Engineer: The target is a YdhG-like domain-containing protein from Sphingobacteriaceae: MPAKNIDEYISGFPADIQRRLQEVRTAIKQAVPEAEEAIKYAIPTFVLNGNIVSFAAYKNHIGVYPVPKGDEKFERAIASFKAEKSTAQFRHNMPIPLQMISELTRLRVKEMSEEAAVKKIK

The starting nanobody, numbered sequentially along its chain, is: EVQLVESGGGLVQPGGSLRLSCVGSGRLDESFPMGWYRQAPGQEPEFLARIYIGDLLEYADSVKGRFTISRDLAKSTVYLQMDYLKPEDTAVYYCNAIDIESWKEAWGQGTQVTVSS

A model of the two together, with the target as the first chain:
Amino acid sequence: MPAKNIDEYISGFPADIQRRLQEVRTAIKQAVPEAEEAIKYAIPTFVLNGNIVSFAAYKNHIGVYPVPKGDEKFERAIASFKAEKSTAQFRHNMPIPLQMISELTRLRVKEMSEEAAVKKIK
Amino acid sequence: EVQLVESGGGLVQPGGSLRLSCVGSGRLDESFPMGWYRQAPGQEPEFLARIYIGDLLEYADSVKGRFTISRDLAKSTVYLQMDYLKPEDTAVYYCNAIDIESWKEAWGQGTQVTVSS
Repeated sequence: MPAKNIDEYISGFPADIQRRLQEVRTAIKQAVPEAEEAIKYAIPTFVLNGNIVSFAAYKNHIGVYPVPKGDEKFERAIASFKAEKSTAQFRHNMPIPLQMISELTRLRVKEMSEEAAVKKIK
Repeated sequence: EVQLVESGGGLVQPGGSLRLSCVGSGRLDESFPMGWYRQAPGQEPEFLARIYIGDLLEYADSVKGRFTISRDLAKSTVYLQMDYLKPEDTAVYYCNAIDIESWKEAWGQGTQVTVSS
């Protein structure tokens, strides 16, 4: 059965992966404290007027998605972590750039707010 | 974009079995939860089963113990084994795949299953 919450999801991994998942979770929470935690399709998802960001542990990396569009500085900083399908991948044997994950999260909220405003006008 | 094609539907007597297949046109890796739904005429679609990342399984109570979901990622295929079929199982059966990394959904065209004497 899928985990019912993020604590349960994280508890199913080896200790070093648990610590890395908690760091990613904390970076998202600090960036957008009003977001709610959920599990969507068996993975951790943060919700604020829709799904803002999800993260999951894979065999060789932690994935964080979706990656929003940002300015040239953001795009340059995230380029080495981006994969197909607007996903950022952070390999288990490399440091996680937690400030970048926080910025990614803030950009996602802005992107969703702009998309919602366009929908209401139409 | 992933395209899905279901097969294996047909007419079967009560108590019988069918195995549905759903083949994806793209690469379906572990980032794609895949599931089965059904819809009878004039009714809302009903969730049946899903297989998630890490091969975690979920079943609706209405089919638990009779239906089995499985997959073969090398063939980009998900299966639904349906046993002890009842007339109430008559419906169009749909395969669904969700890319958890882009939040895009794909649905198949459906395959008819009819359980009748």

Analyst: Every structure here is computed, so each binding effect is a prediction, not a measurement.

Engineer: Binder Arg27, in CDR1, grazes target Glu84. Does Arg27→His bind better or worse?

Analyst: Neither; the prediction is about the same, so the baseline stays. Histidine also just brushes Glu84, suggesting that arginine's charge adds little here.

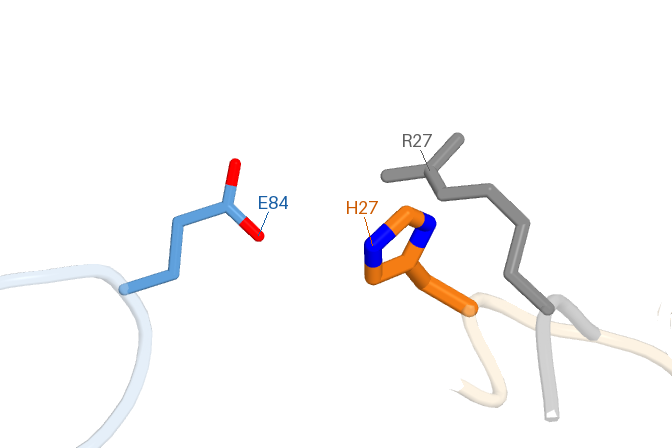
Arg27→His near target Glu84, with the old side chain gray, the new one orange and target residues blue. In every panel, a dashed line is a polar contact in that particular model; the text follows the consensus of the predictions, so the two can differ.

Engineer: In CDR2, Tyr52 rests against target Pro2, Tyr41 and Ala42. Is Tyr52→Arg a stronger or weaker candidate?

Analyst: Much weaker, the prediction says, and the variant has no reliable placement on the target. A flexible, charged chain is probably a poor substitute for a flat ring on this largely nonpolar patch.

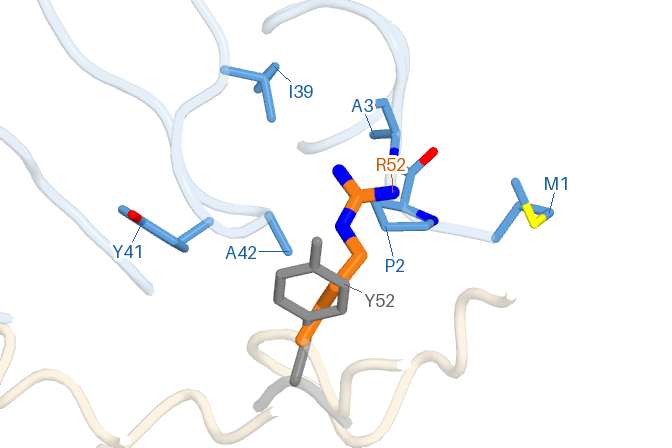
Tyr52→Arg, overlaid on the earlier pose, with target Pro2, Tyr41 and Ala42.

Engineer: Leu56, also in CDR2, lightly touches target Met1, Pro2 and Ala42. Does Leu56→Phe bind more tightly or more loosely?

Analyst: More loosely, by prediction, with an uncertain docking position. The rigid ring may be too bulky beside the target's N-terminus.

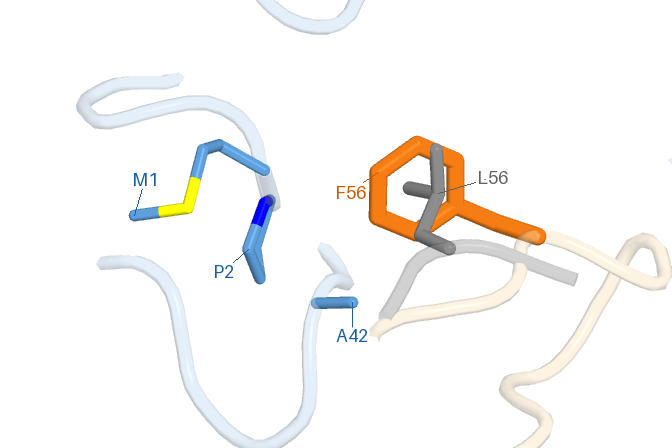
Leu56→Phe beside target Met1, Pro2 and Ala42.

Engineer: Take Arg27→Tyr + Arg50→Gln + Tyr52→Gly. Arg27 skims target Glu84, CDR2's Arg50 leans on target Tyr41, and Tyr52 covers target Pro2, Tyr41 and Ala42. Gain, loss or neutral?

Analyst: A large predicted loss, with no dependable pose. Stripping away the ring at 52 while changing another partner of target Tyr41 is a plausible cause, but the swaps are not separated.

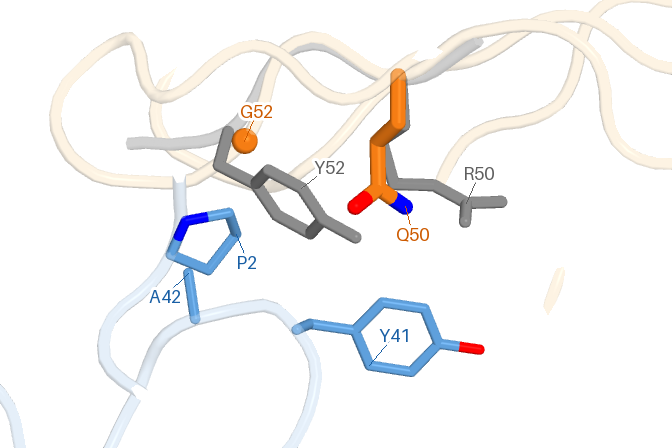
Tyr52→Gly and Arg50→Gln, overlaid on the earlier pose, with target Pro2, Tyr41 and Ala42.

Engineer: Glu30 in CDR1 lies against target Tyr58. Does Glu30→Gln make the association less stable?

Analyst: Yes, far less stable as modelled, and the binding arrangement becomes unclear. Glutamine is nearly the same shape, so the negative charge may matter, perhaps because target Lys59 is nearby. The Tyr58 contact alone doesn't explain it.

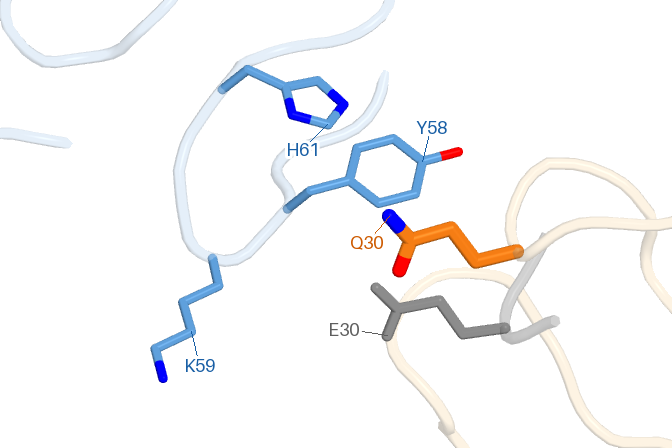
Glu30→Gln with target Tyr58, Lys59 and His61.

Engineer: Asp99 in CDR3 makes no lasting contact with the target. Before I order Asp99→Phe, does it hurt?

Analyst: Yes, predicted binding suffers, and the pose is doubtful. Contacts offer no explanation, though aspartate might help shape the loop.

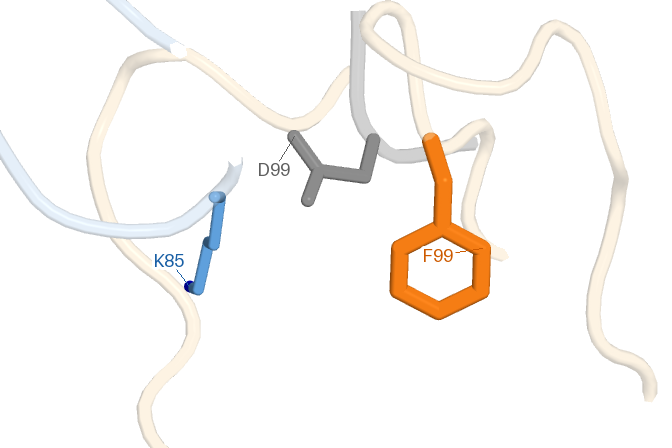
Asp99→Phe near target Lys85.

Engineer: CDR3's Glu101 sits against target Lys85. Is Glu101→Ala better or worse than the baseline?

Analyst: Better; predicted binding improves, and this becomes the baseline. Alanine lightly touches target Tyr65, Pro66 and Lys85. Despite the opposite charges, glutamate showed no salt bridge to the lysine, and a compact side chain may fit this spot more easily.

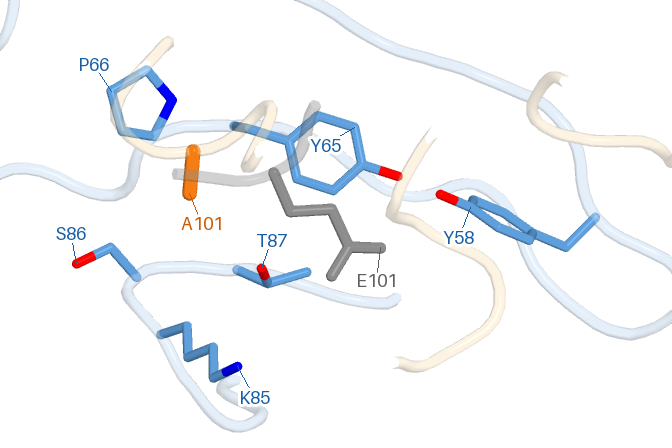
Glu101→Ala among target Tyr65, Pro66, Lys85 and Thr87.

Engineer: Arg27 now has a hydrogen bond to target Lys85 involving backbone. Is Arg27→Tyr, on its own, stronger or weaker?

Analyst: Stronger, it seems from the prediction, so it is carried forward. Tyrosine settles against target Glu84 and Lys85. Its ring may cover their side-chain carbons without bringing a positive charge near the lysine.

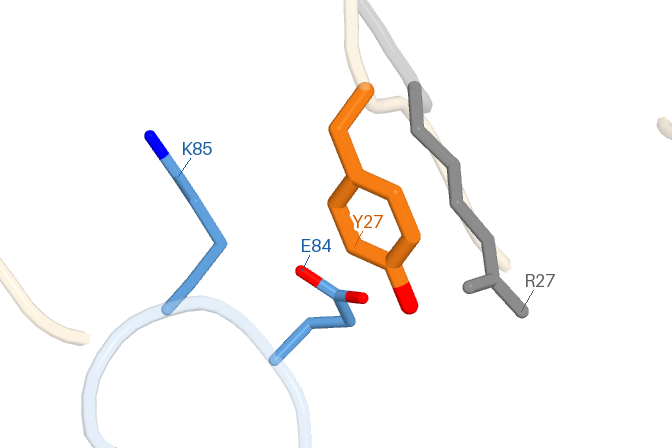
Arg27→Tyr with target Glu84 and Lys85.

Engineer: Consider Phe32→His + Leu56→Val + Ile98→Val. Phe32 in CDR1 brushes target Lys85, Leu56 now presses on target Met1 and Pro2, and Ile98 in CDR3 meets target Tyr41. Tighter or looser?

Analyst: Tighter in the model, and all three join the baseline. His32 has no persistent contact, Val56 keeps target Pro2, and Val98 keeps target Tyr41. Elsewhere, binder Leu57 gains a backbone-to-backbone hydrogen bond with target Met1, binder Glu58 reaches Pro2, and binder Pro33 reaches Tyr41. Smaller side chains may let the surfaces settle closer, though no single swap can be credited.

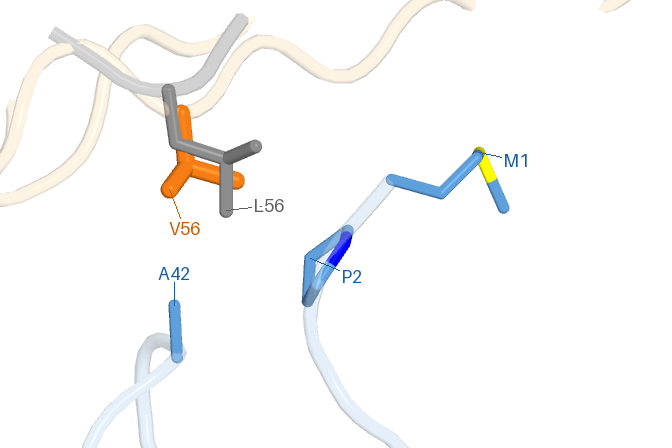
Leu56→Val beside target Met1, Pro2 and Ala42.

Engineer: Tyr27 lies along target Glu84 and Lys85. How would you label Tyr27→His?

Analyst: Neutral, as predicted, so tyrosine stays. Histidine only grazes those residues, which suggests that close packing here is not essential in this design.

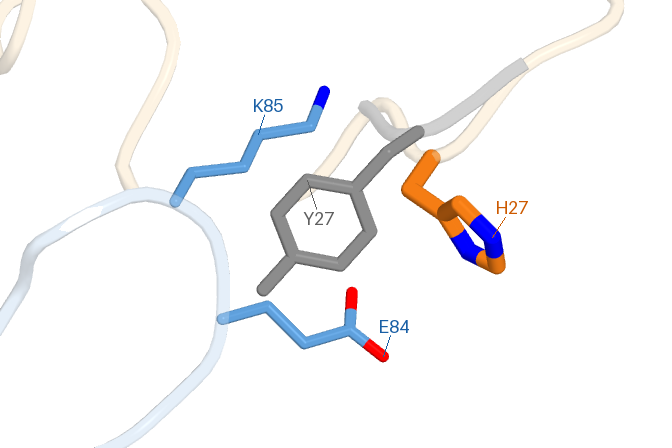
Tyr27→His with target Glu84 and Lys85.

Engineer: Tyr52 still contacts target Pro2, Tyr41 and Ala42. Does Tyr52→Trp destabilize the complex?

Analyst: Yes, greatly, according to the prediction. Tryptophan keeps the same partners, but binder Pro33 and Arg50 lose target Tyr41, and binder Ile53 loses target Ala56. The larger ring probably pushes its neighbors off the surface, so being aromatic is not enough.

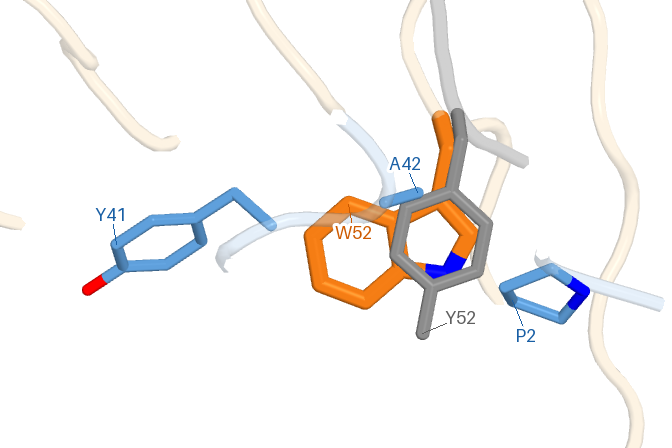
Tyr52→Trp against target Pro2, Tyr41 and Ala42.

Engineer: What about Tyr52→Asn + Val56→Leu + Ala101→Pro? Tyr52 has those same partners, Val56 touches target Pro2, and Ala101 skims target Tyr65, Pro66, Lys85 and Ser86. Does that hurt?

Analyst: Yes, predicted binding suffers badly, and no convincing pose emerges. Losing the tyrosine fits the earlier results at 52, but proline could also distort CDR3, and leucine restores bulk at 56. Their shares are unknown.

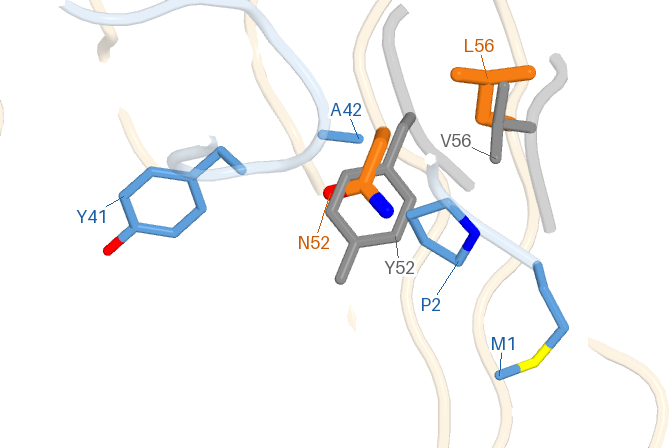
Tyr52→Asn and Val56→Leu with target Met1, Pro2, Tyr41 and Ala42.

Engineer: Glu30 meets target Tyr58, CDR2's Ile53 rests on target Ile43, Ala56 and Tyr58, and CDR3's Glu105 hydrogen-bonds to target Tyr41. Is Glu30→Leu + Ile53→Val + Glu105→Leu better or worse?

Analyst: Far worse; predicted binding drops and the pose is unresolved. Leucine cannot supply Glu105's hydrogen bond or Glu30's charge, and valine has less reach than isoleucine. Any of these could contribute.

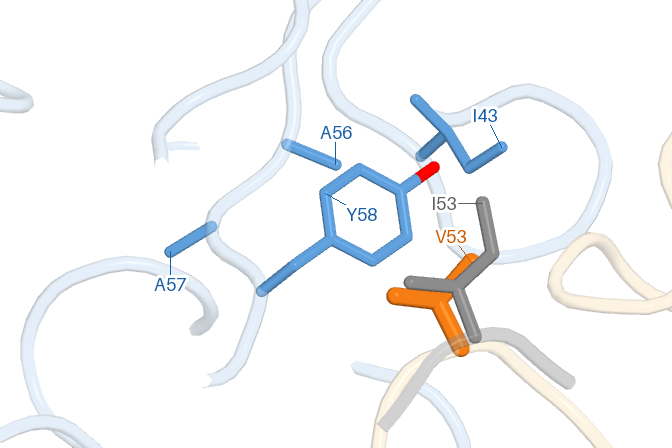
Ile53→Val with target Ile43, Ala56, Ala57 and Tyr58.

Engineer: Would Tyr52→Phe + Ile100→Leu + Glu105→Tyr be stronger or weaker? Tyr52 covers target Pro2, Tyr41 and Ala42, Ile100 in CDR3 contacts target Tyr65, and Glu105 bonds to target Tyr41.

Analyst: Much weaker in the prediction, without a trustworthy placement. The first two swaps look mild, but they remove a hydroxyl and shift a branch, while the third replaces a hydrogen-bonding carboxylate with a bulky ring. This round can't show which matters.

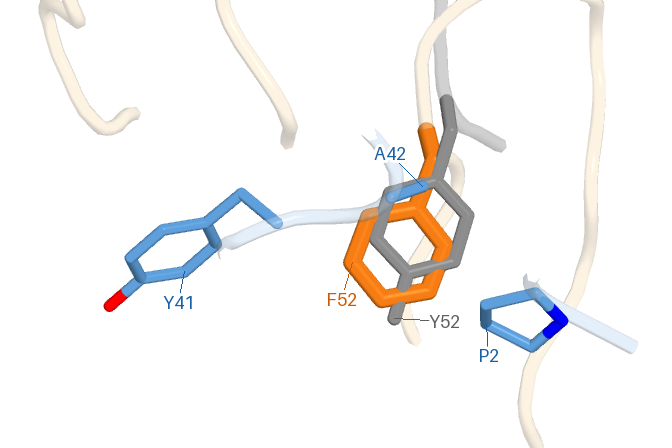
Tyr52→Phe against target Pro2, Tyr41 and Ala42.

Engineer: Take Tyr27→Asn + Ile100→Tyr + Trp103→Met. Tyr27 lies on target Glu84 and Lys85, Ile100 on target Tyr65, and CDR3's Trp103 on target Lys40, Tyr41 and Asn51. Tighter or looser?

Analyst: Predicted to be tighter, making this the baseline. Tyr100 hydrogen-bonds to the backbone of target Tyr41 and nestles against Tyr41, Ile43 and Tyr65. Met103 contacts target Tyr41 and Ile43, and Ala101 sits more firmly on target Lys85. Asn27 makes no steady contact, while binder Pro33 loses target Tyr41 and binder Ile53 loses target Ile43 and Ala56. Flexible methionine may leave room for the tyrosine, but the gain belongs to the set.

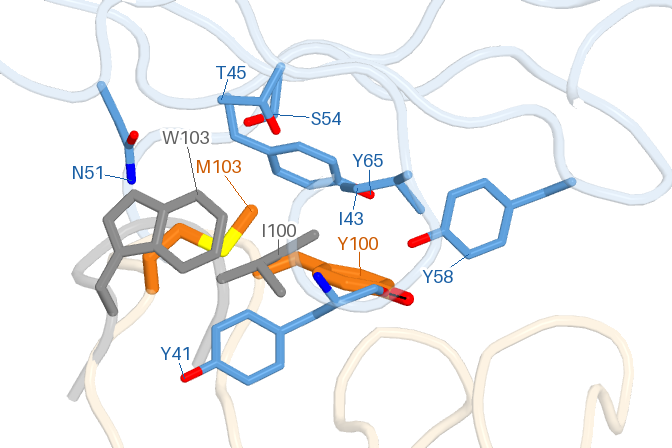
Trp103→Met and Ile100→Tyr around target Tyr41, Ile43, Asn51 and Tyr65.

Engineer: With Ala101 against target Lys85, is Ala101→Gly a gain, a loss or neutral?

Analyst: A large computed loss. Glycine makes only glancing contact with target Tyr65, Pro66 and Lys85. Alanine's methyl probably provides useful packing, and glycine may also loosen the loop, so small helps only up to a point.

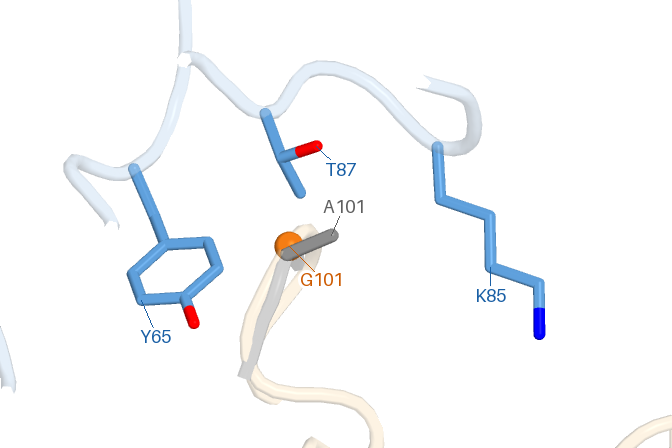
Ala101→Gly with target Tyr65, Lys85 and Thr87.

Engineer: Ser31 in CDR1 brushes target Tyr58 and Tyr65, binder Glu58 touches target Pro2, and Tyr100 bonds to target Tyr41's backbone amid Ile43 and Tyr65. Does Ser31→Thr + Glu58→Gln + Tyr100→Trp make the association less stable?

Analyst: Yes, much less stable by prediction, with no settled pose. Tryptophan is larger and lacks tyrosine's hydroxyl, so it may not fit the site, although the other swaps could be responsible too.

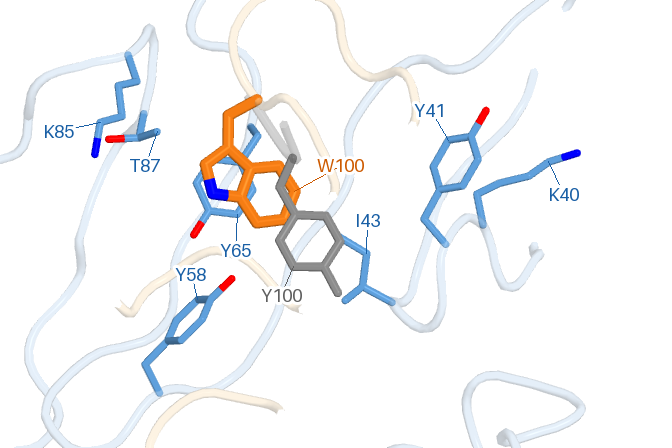
Tyr100→Trp among target Tyr41, Ile43, Tyr58 and Tyr65.

Engineer: Met103 lies against target Tyr41 and Ile43. Before I order Met103→Leu, does it hurt?

Analyst: Yes, predicted binding suffers severely, and the placement becomes uncertain. Leucine is similarly hydrophobic, but shorter and branched. Since tryptophan was accommodated earlier, reach or shape seems a likelier problem than bulk.

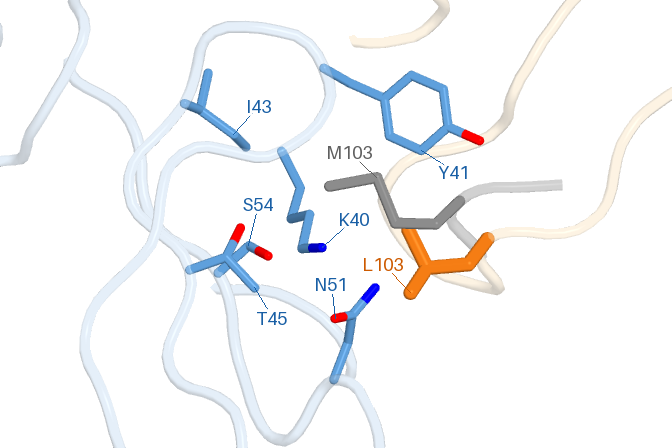
Met103→Leu with target Lys40, Tyr41, Ile43 and Asn51.

Engineer: Which design comes out best overall?

Analyst: The one carrying Arg27→Asn + Phe32→His + Leu56→Val + Ile98→Val + Ile100→Tyr + Trp103→Met + Glu101→Ala. It is predicted to bind far better than the start, with a confidently modelled interface. Its sequence is: EVQLVESGGGLVQPGGSLRLSCVGSGNLDESHPMGWYRQAPGQEPEFLARIYIGDVLEYADSVKGRFTISRDLAKSTVYLQMDYLKPEDTAVYYCNAVDYASMKEAWGQGTQVTVSS

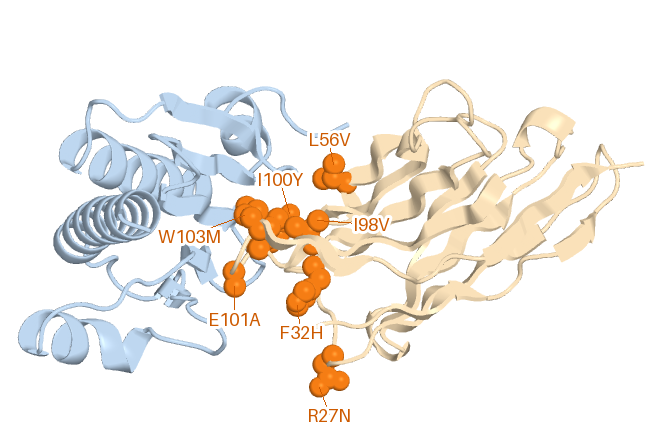
The final complex, with the target pale blue, the binder pale orange and side chains that differ from the start as orange spheres.

Engineer: What does this target want from a binder?

Analyst: The predictions favor surrounding target Tyr41. Binder Arg50, Tyr52, Val98, Tyr100, Met103 and Glu105 all contact it, with Tyr100 and Glu105 adding hydrogen bonds. They favor tyrosine at 52, where both arginine and tryptophan lose heavily. At 100 and 103, the favored pairing is a tyrosine that reaches the target backbone and a long, flexible methionine, both touching target Ile43.

Around that center, they favor alanine at 101 against target Lys85, over either glutamate or glycine. A compact Val56 suits target Met1 and Pro2, alongside binder Leu57's backbone bond and binder Glu58's contact. Binder Ile53 rests on target Tyr58, while position 27 accepts several side chains.

They argue against phenylalanine at 56 or 99, and against assuming that similar residues are interchangeable: Glu30→Gln and Met103→Leu each bring a large predicted loss.